A lysine on a β-strand, with a long greasy stem and a charged tip, is the most distinctive residue at this site on bL21, a large ribosomal subunit protein from Verrucomicrobiae. The binder is a 122-residue nanobody, numbered sequentially along its chain rather than by an antibody scheme. All structures and binding effects here are computed estimates that would need testing at the bench.

Target: MYAVVKTGGRQYKVTEGATIEVNRVRGDEGSSLTLDSVLMVNHDGSVKIGAPTLDGATVEAEVIRHTRGPKLVVWKMKRRKGYRNKNGHRQDLSVLKINKINV

Starting nanobody: QVQLQESGGGLVQAGGSLRLSCAASGNIFSIDWMGWYRQAPGKERELVAGIIDSGETNYADSVKGRFTISRDNAKNTVYLQMNSLKPEDTAVYYCAVIAYLSPYTNEVDTYWGQGTQVTVSS

The two are predicted to dock like this:
Amino acid sequence: MYAVVKTGGRQYKVTEGATIEVNRVRGDEGSSLTLDSVLMVNHDGSVKIGAPTLDGATVEAEVIRHTRGPKLVVWKMKRRKGYRNKNGHRQDLSVLKINKINV
Amino acid sequence: QVQLQESGGGLVQAGGSLRLSCAASGNIFSIDWMGWYRQAPGKERELVAGIIDSGETNYADSVKGRFTISRDNAKNTVYLQMNSLKPEDTAVYYCAVIAYLSPYTNEVDTYWGQGTQVTVSS
Repeated sequence: MYAVVKTGGRQYKVTEGATIEVNRVRGDEGSSLTLDSVLMVNHDGSVKIGAPTLDGATVEAEVIRHTRGPKLVVWKMKRRKGYRNKNGHRQDLSVLKINKINV
Repeated sequence: QVQLQESGGGLVQAGGSLRLSCAASGNIFSIDWMGWYRQAPGKERELVAGIIDSGETNYADSVKGRFTISRDNAKNTVYLQMNSLKPEDTAVYYCAVIAYLSPYTNEVDTYWGQGTQVTVSS
């Protein structure tokens, strides 16, 4: 069973027991949160897809730690006007453990 | 960075058939789900059919037995074979795709096509 969830402006494919790195969420390490923007669930071949979200579907997660991502390779990513020129920028991230997918 | 190109729409008589195609191009690592939505004038967009990378499918009740979805993973292309068409099938049909852009993250994105018109005359 897996779901696609939206958090921090990004979408992630998740399974129960997995960990993911997402844009920094609020909450202390060890705290729980509920992700309620679920776009899709595949439950053992039974696929449900929202328009855009599935009402009543949630994902229960635990904040394992807050961290920072690797440095961005700025010269490879300067394709758009307005990109920051600051070399060495790191994203604020949170590591979440996925405890349960509720459908 | 990802573009969807729909084709195969048009005008057909009731009882006829059409085959829609949608090719995904751009910076794609892999495609998790592909599908078709439709929107008739004055109505909300509705799911018609979807297919995941393993080949499992789902259909709206209104099209079961008449429509068949399939995909070619080598070409990143999804097809909708529409048989026994009815005037009620008249709509703009939109391709939709959920895709990974990198092998190193669980991050996915959703992309939509521009739509192709299907008109079924009585």

Each mutant is built on the best design so far, the incumbent, and compared with it. Changes are always in the binder. The first incumbent is the starting nanobody, for which no reliable docking position is predicted.

## Mutant 1: E56N and N58V

With E56N and N58V in CDR2, the interface is likely far better than the incumbent's. The binder now settles into a defined position, with its N56 against the target's loop residue G45 and its V58 grazing the target's V47.

Glycine offers no side chain to balance a charge, so a short neutral amide may sit there more comfortably than glutamate. Valine is also a natural neighbour for another valine. The changes arrive together and there are no trustworthy earlier contacts, so neither can take the credit alone. Both are carried forward.

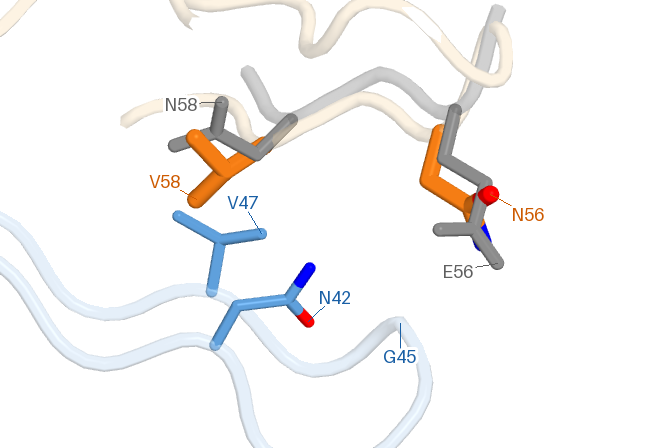
E56N and N58V near the target's N42, G45 and V47, with old side chains in gray, new ones in orange and target residues in blue. Each close-up shows one of several predicted models, with close polar atoms joined by dashes; the description keeps to bonds found in a majority of the models.

## Mutant 2: I52L

Following I52L, also in CDR2, predicted binding is reduced. Isoleucine rests on the target's V47, while leucine reaches both V47 and M40. Elsewhere, the binder's Y100 gains a hydrogen bond to the target's K13, and its N56 comes away from the target's G45.

That looks like a fair trade, so the contacts don't really explain the drop. The incumbent keeps I52.

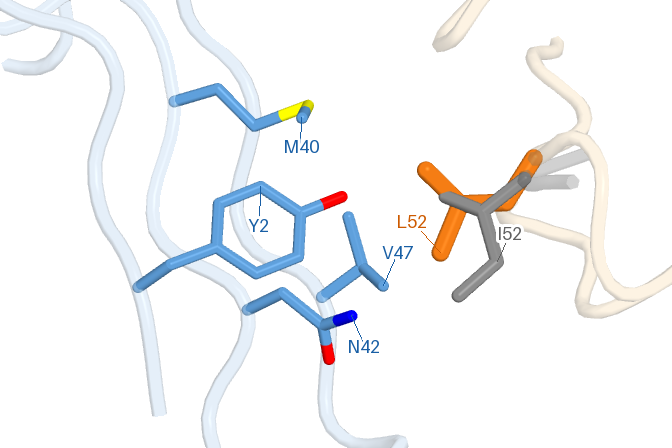
I52L beside the target's Y2, M40, N42 and V47.

## Mutant 3: V108D

Bearing V108D in CDR3, the binder is expected to bind much less strongly. The valine lies against the target's Q11 and Y12, and its backbone hydrogen-bonds to that of Q11, as in paired β-strands. With aspartate, the model can no longer place the binder reliably.

Valine favors an extended backbone and can cover an aromatic ring with nonpolar surface. Aspartate is poor at both jobs and costly to strip of water, which plausibly undermines the pairing. V108 stays.

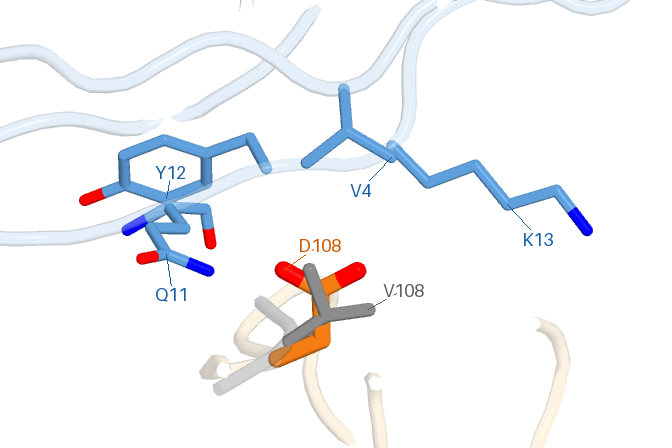
V108D, with the mutant laid onto the earlier design's pose, beside the target's V4, Q11, Y12 and K13.

## Mutant 4: D32L

D32L in CDR1 likely makes a far better binder than the incumbent. The aspartate touches the target's K13 and forms a salt bridge with it, whereas leucine leans on the target's Y2. The binder's I52 also picks up the target's M40, and its Y100 gains a hydrogen bond to K13, while its W33 loses the target's V47.

Giving up a salt bridge can pay. A carboxylate has to shed water to enter an interface, and ion pairing does not always cover that cost. With the target's Y2, V4 and lysine stem nearby, my reading is that this spot prefers a nonpolar side chain. D32L joins the incumbent.

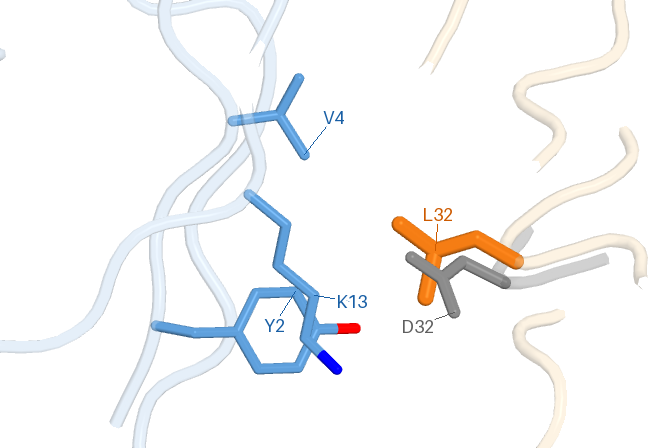
D32L among the target's Y2, V4 and K13.

## Mutant 5: Y100F

Predicted binding by the CDR3 mutant Y100F resembles that of the incumbent. Tyrosine both lies along the target's K13 and hydrogen-bonds to it. Phenylalanine keeps the ring contact without the bond, and the binder's L32 now touches K13 too.

The hydroxyl therefore seems dispensable, perhaps because water serves the lysine's tip about as well. With nothing gained, Y100 remains.

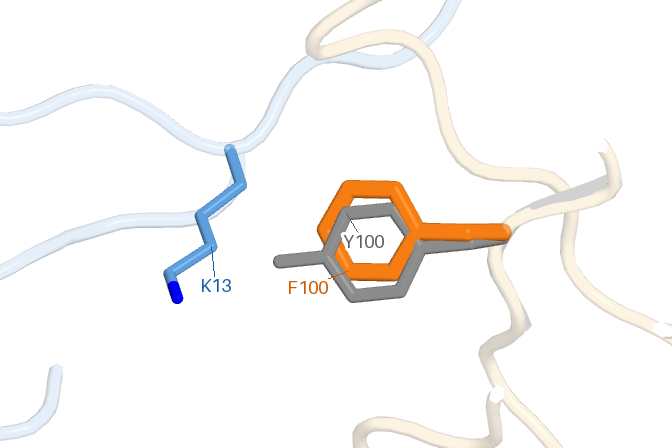
Y100F next to the target's K13.

## Mutant 6: V58I

The interface with V58I is likely as good as the incumbent's. Valine only brushes the target's V47 and I49, and isoleucine brushes V47 alone. This CDR2 position appears to sit at the rim, where an extra carbon finds little to bury. V58 is retained.

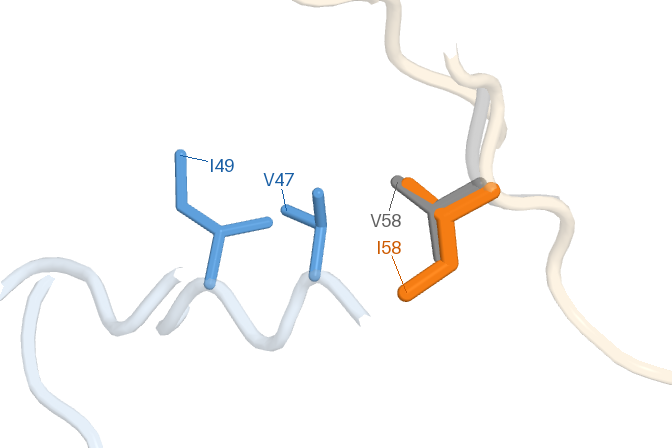
V58I near the target's V47 and I49.

## Mutant 7: I52H and N56K

After I52H and N56K, predicted binding falls sharply. Histidine gives up isoleucine's contact with the target's M40, keeps V47, touches Y2, and hydrogen-bonds to Y2 and N42. Lysine still meets the target's G45 but lacks the hydrogen bond that the incumbent's N56 makes to its backbone. The binder's W33 regains the target's V47.

New hydrogen bonds are no guarantee of progress. A polar ring may be a poor cover for the methionine and valine patch, or the lost bond to G45 may matter, and this pair cannot separate the two. Neither change is kept.

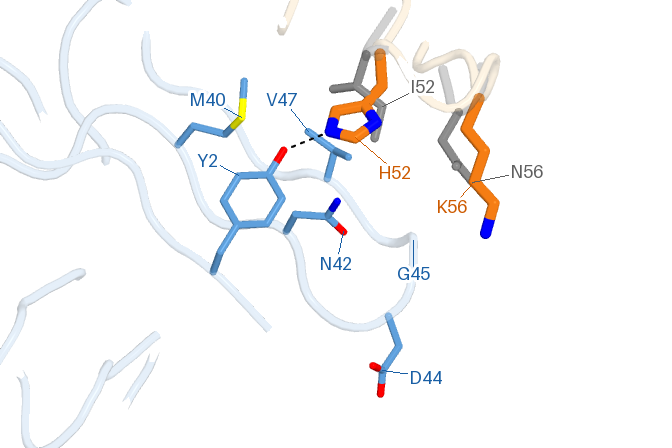
I52H and N56K with the target's Y2, M40, N42, D44, G45 and V47.

## Mutant 8: N106S and T110A

Carrying N106S and T110A in CDR3, the binder is predicted to hold the target far more weakly. The binder's N106 grips the backbone of the target's K13 through both its main chain and its side chain, and serine keeps only the main-chain bond. The binder's T110 hydrogen-bonds to the target's Q11, which alanine merely skims. The binder's I52 also slips off the target's M40.

These side chains seem to fasten the two ends of the paired stretch of CDR3, though either loss could dominate. The incumbent stands.

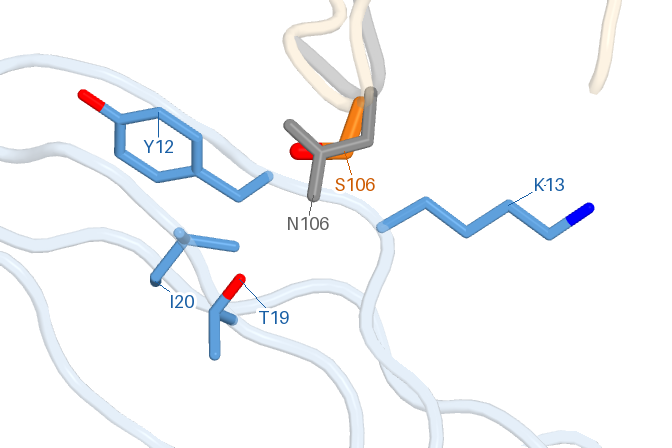
N106S alongside the target's Y12, K13, T19 and I20.

## Mutant 9: V108Q

V108Q likely gives a far poorer binder than the incumbent. Glutamine preserves valine's backbone bond to the target's Q11 and its contacts with Q11 and Y12, and it even reaches V4. The binder's Y100 loses its hydrogen bond to the target's K13, but Y100F suggests that costs little.

The contacts alone don't account for so large a drop. Taken with V108D, it suggests that this position wants a compact nonpolar side chain and penalizes a polar one even without a charge. V108 stays again.

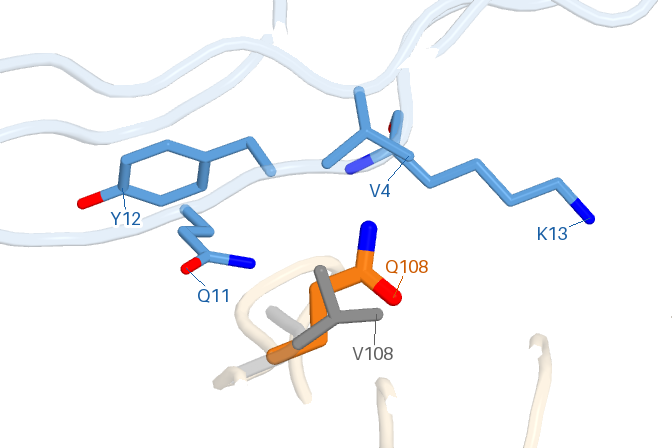
V108Q beside the target's V4, Q11, Y12 and K13.

## Mutant 10: D109E

Modelled binding by the CDR3 mutant D109E is close to the incumbent's. Both acids make only glancing contact with the target's Q11, and the binder's L32 adds a contact with the target's K13. Side chains alternate direction along an extended backbone, so the neighbour of V108 probably points mostly toward solvent. The change is not adopted.

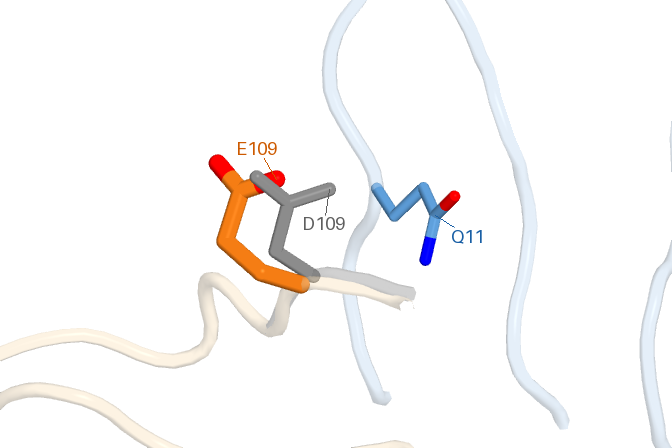
D109E near the target's Q11.

## Mutant 11: I52R and N56P

With I52R and N56P, the interface is likely much worse than the incumbent's. Arginine keeps the target's V47 but trades M40 for contact and a hydrogen bond with N42. Proline loses asparagine's hold on the target's G45 and finds no lasting partner.

As in mutant 7, a polar residue at 52 coincides with losing the bond from 56. Proline may also distort CDR2, so the blame cannot be assigned. Both changes are dropped.

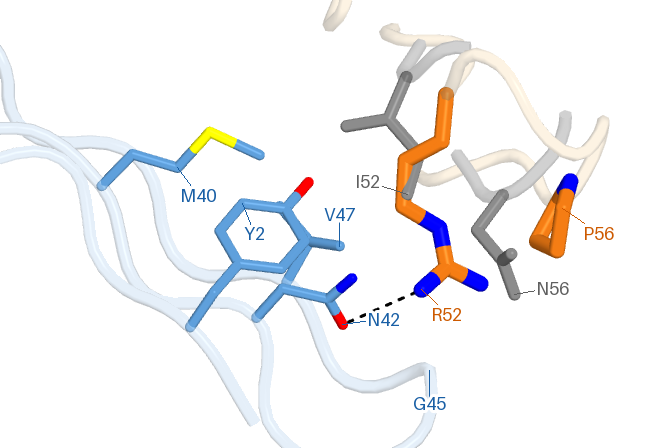
I52R and N56P with the target's Y2, M40, N42, G45 and V47.

## Mutant 12: N106S and T110R

Following N106S and T110R, computed binding is reduced. Serine again keeps only the main-chain bond to the target's K13. Arginine gives up threonine's hydrogen bond to the target's Q11 and rests against L39 instead.

The drop is smaller than in mutant 8, which differs only in having alanine at 110. Arginine's long stem may recover something by covering the leucine, but the pair still trails the incumbent and is set aside.

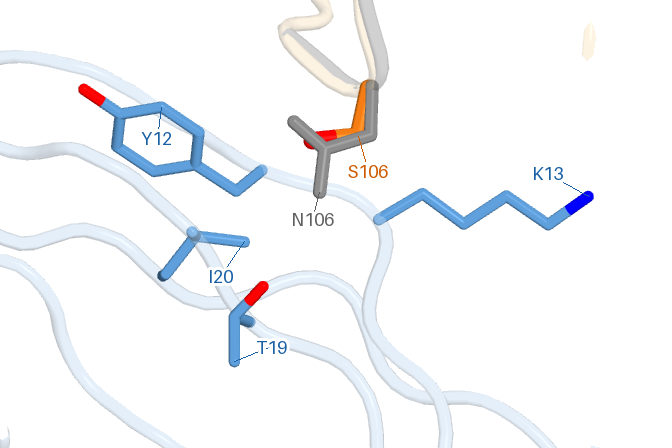
N106S with the target's Y12, K13, T19 and I20.

## Mutant 13: D109L

Bearing D109L, the binder is expected to bind with about the same strength. Leucine, like aspartate, hardly meets the target's Q11. Around the target's K13, the binder's L32 gains a contact and its Y100 loses the hydrogen bond.

Removing the charge does as little as lengthening the side chain, which fits an exposed position. D109 remains.

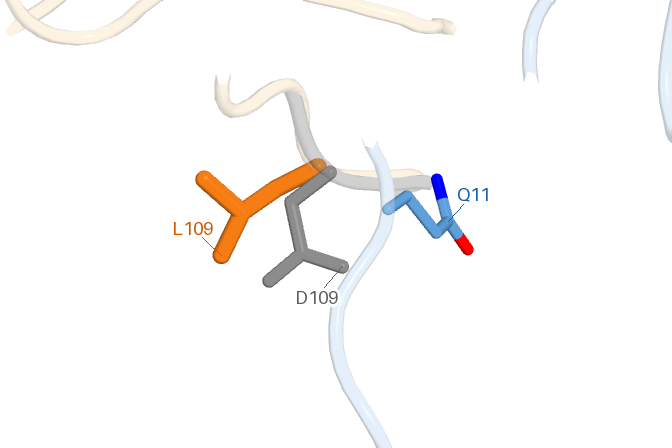
D109L near the target's Q11.

## Mutant 14: L32I and I52L

L32I with I52L is likely on par with the incumbent. At 32, isoleucine leaves the target's Y2 and lightly touches V4 and K13. At 52, leucine covers the same M40 and V47 as before. The binder's D109 gains a hydrogen bond to the target's Q11, while its framework Y37 loses one to the backbone of the target's G50, and its N56 leaves the target's G45.

I52L is unfavorable in mutant 2, where 32 is still aspartate, so its effect may depend on context or be offset here. The tie also suggests that being nonpolar matters more at 32 than touching Y2 in particular. The incumbent is unchanged.

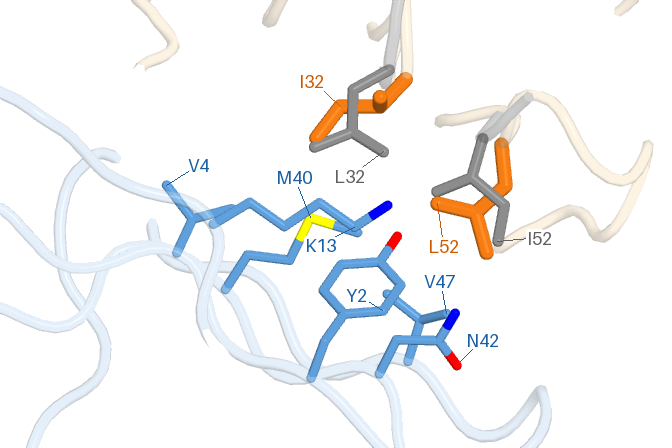
I52L and L32I with the target's Y2, V4, K13, M40, N42 and V47.

## Mutant 15: N106L and T110Q

Predicted binding by the N106L and T110Q mutant trails far behind the incumbent's. Leucine keeps the main-chain bond to the target's K13 and reaches I20, but cannot supply asparagine's side-chain bond. At 110, a hydrogen bond to the target's Q11 now comes from the binder's backbone in place of the threonine side chain. The binder's L32 gains the target's K13, and its I52 loses the target's M40.

Added nonpolar contact apparently does not make up for these precisely placed polar groups, although their separate shares remain unknown. Neither change goes forward.

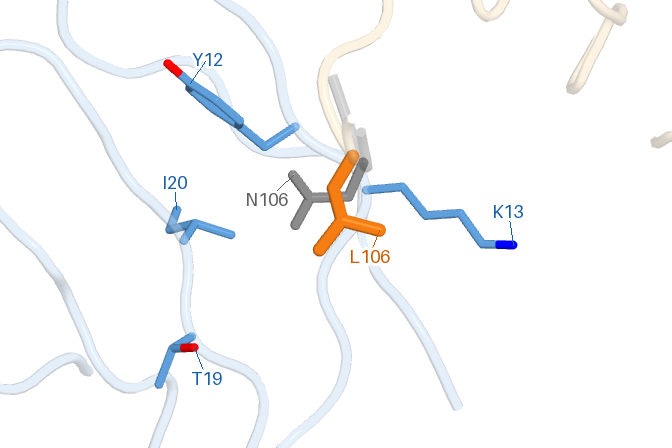
N106L alongside the target's Y12, K13, T19 and I20.

## Mutant 16: I52R and Y100H

The interface with I52R and Y100H is likely far worse than the incumbent's. Arginine again swaps the target's M40 for N42 while keeping V47. Histidine at 100 only grazes the target's K13, losing tyrosine's close contact and hydrogen bond. The binder's L32 picks up K13, and its N56 parts from the target's G45.

Every mutant with a polar residue at 52 has fared badly, this one without any change at 56. That points to a preference for hydrocarbon there, but the smaller ring at 100 could contribute too. Both changes are discarded.

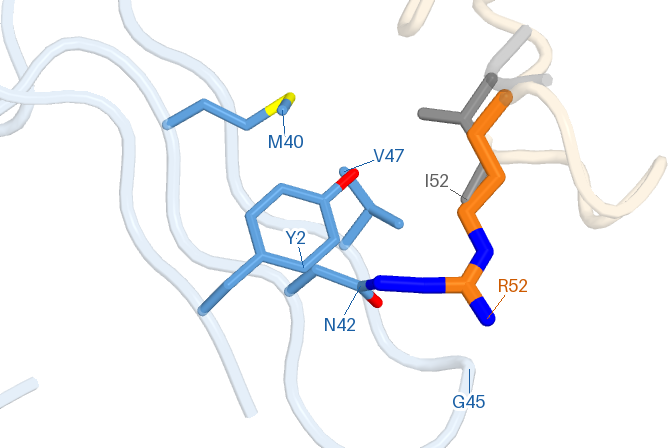
I52R with the target's Y2, M40, N42, G45 and V47.

## Mutant 17: E107I and D109N

After E107I and D109N in CDR3, predicted binding is essentially unaltered. The glutamate lies against the target's R10 and Y12 and forms a salt bridge with R10, whereas isoleucine keeps only Y12. Asparagine at 109 skims the target's Q11 much as aspartate does. The binder's L32 gains contact with the target's K13, and its Y100 loses the hydrogen bond to it.

Since 109 tolerates its other changes, the salt bridge is probably either worth little or balanced by isoleucine's fit against the tyrosine. The incumbent holds.

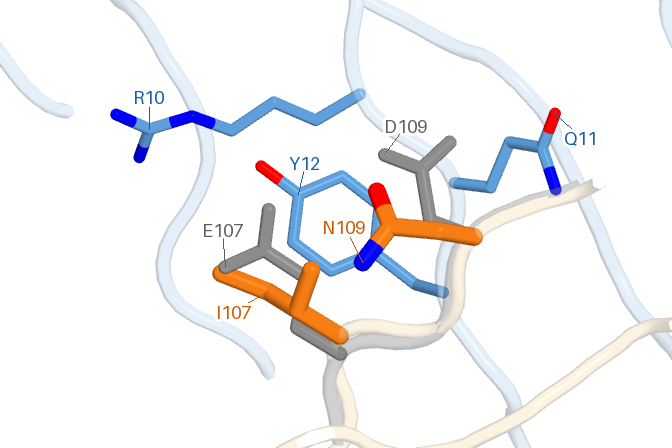
E107I and D109N beside the target's R10, Q11 and Y12.

## What this target wants

The best design overall is mutant 4, carrying D32L, E56N and N58V. It has a confidently modelled interface and is predicted to bind far better than the starting nanobody.

Final nanobody: QVQLQESGGGLVQAGGSLRLSCAASGNIFSILWMGWYRQAPGKERELVAGIIDSGNTVYADSVKGRFTISRDNAKNTVYLQMNSLKPEDTAVYYCAVIAYLSPYTNEVDTYWGQGTQVTVSS

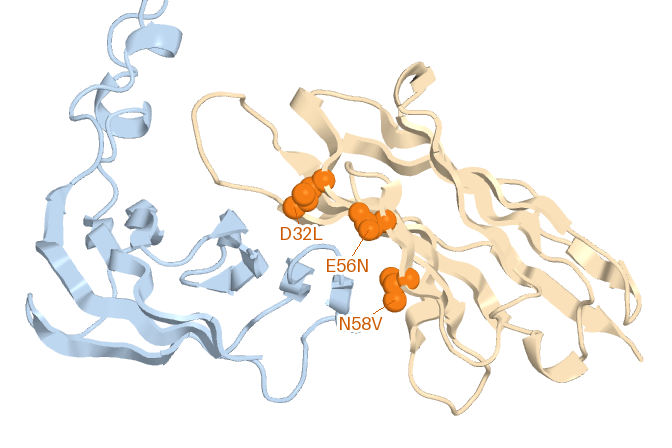
The whole final complex, with the target in pale blue, the binder in pale orange and side chains that differ from the start as orange spheres.

The predictions favor a CDR3 that pairs backbone to backbone with the target's strand at Q11 and K13. The clearest requirement is binder position 108, where compact, nonpolar valine is strongly preferred to aspartate or glutamine. The binder's N106 and T110 add side-chain hydrogen bonds at either end and are best kept together, since they are only tested as a pair.

The predictions also favor a nonpolar residue at binder position 32, near the target's Y2, and an aliphatic one at 52 over the target's M40 and V47, with isoleucine the safest choice. At binder position 100, tyrosine or phenylalanine suits the target's K13. The binder's N56 and V58 are favored as a pair, with the short amide reaching the backbone of the target's G45. The binder's W33, Y37 and L47 complete the interface along the target's M40, I49, G50 and A51, but are never varied.

Binder position 109 looks permissive, 58 accepts isoleucine, and 107 appears able to do without its salt bridge. The predictions argue against polar side chains at 108, an acid at 32 and, less cleanly, trading nonpolar contact at 52 for extra hydrogen bonds.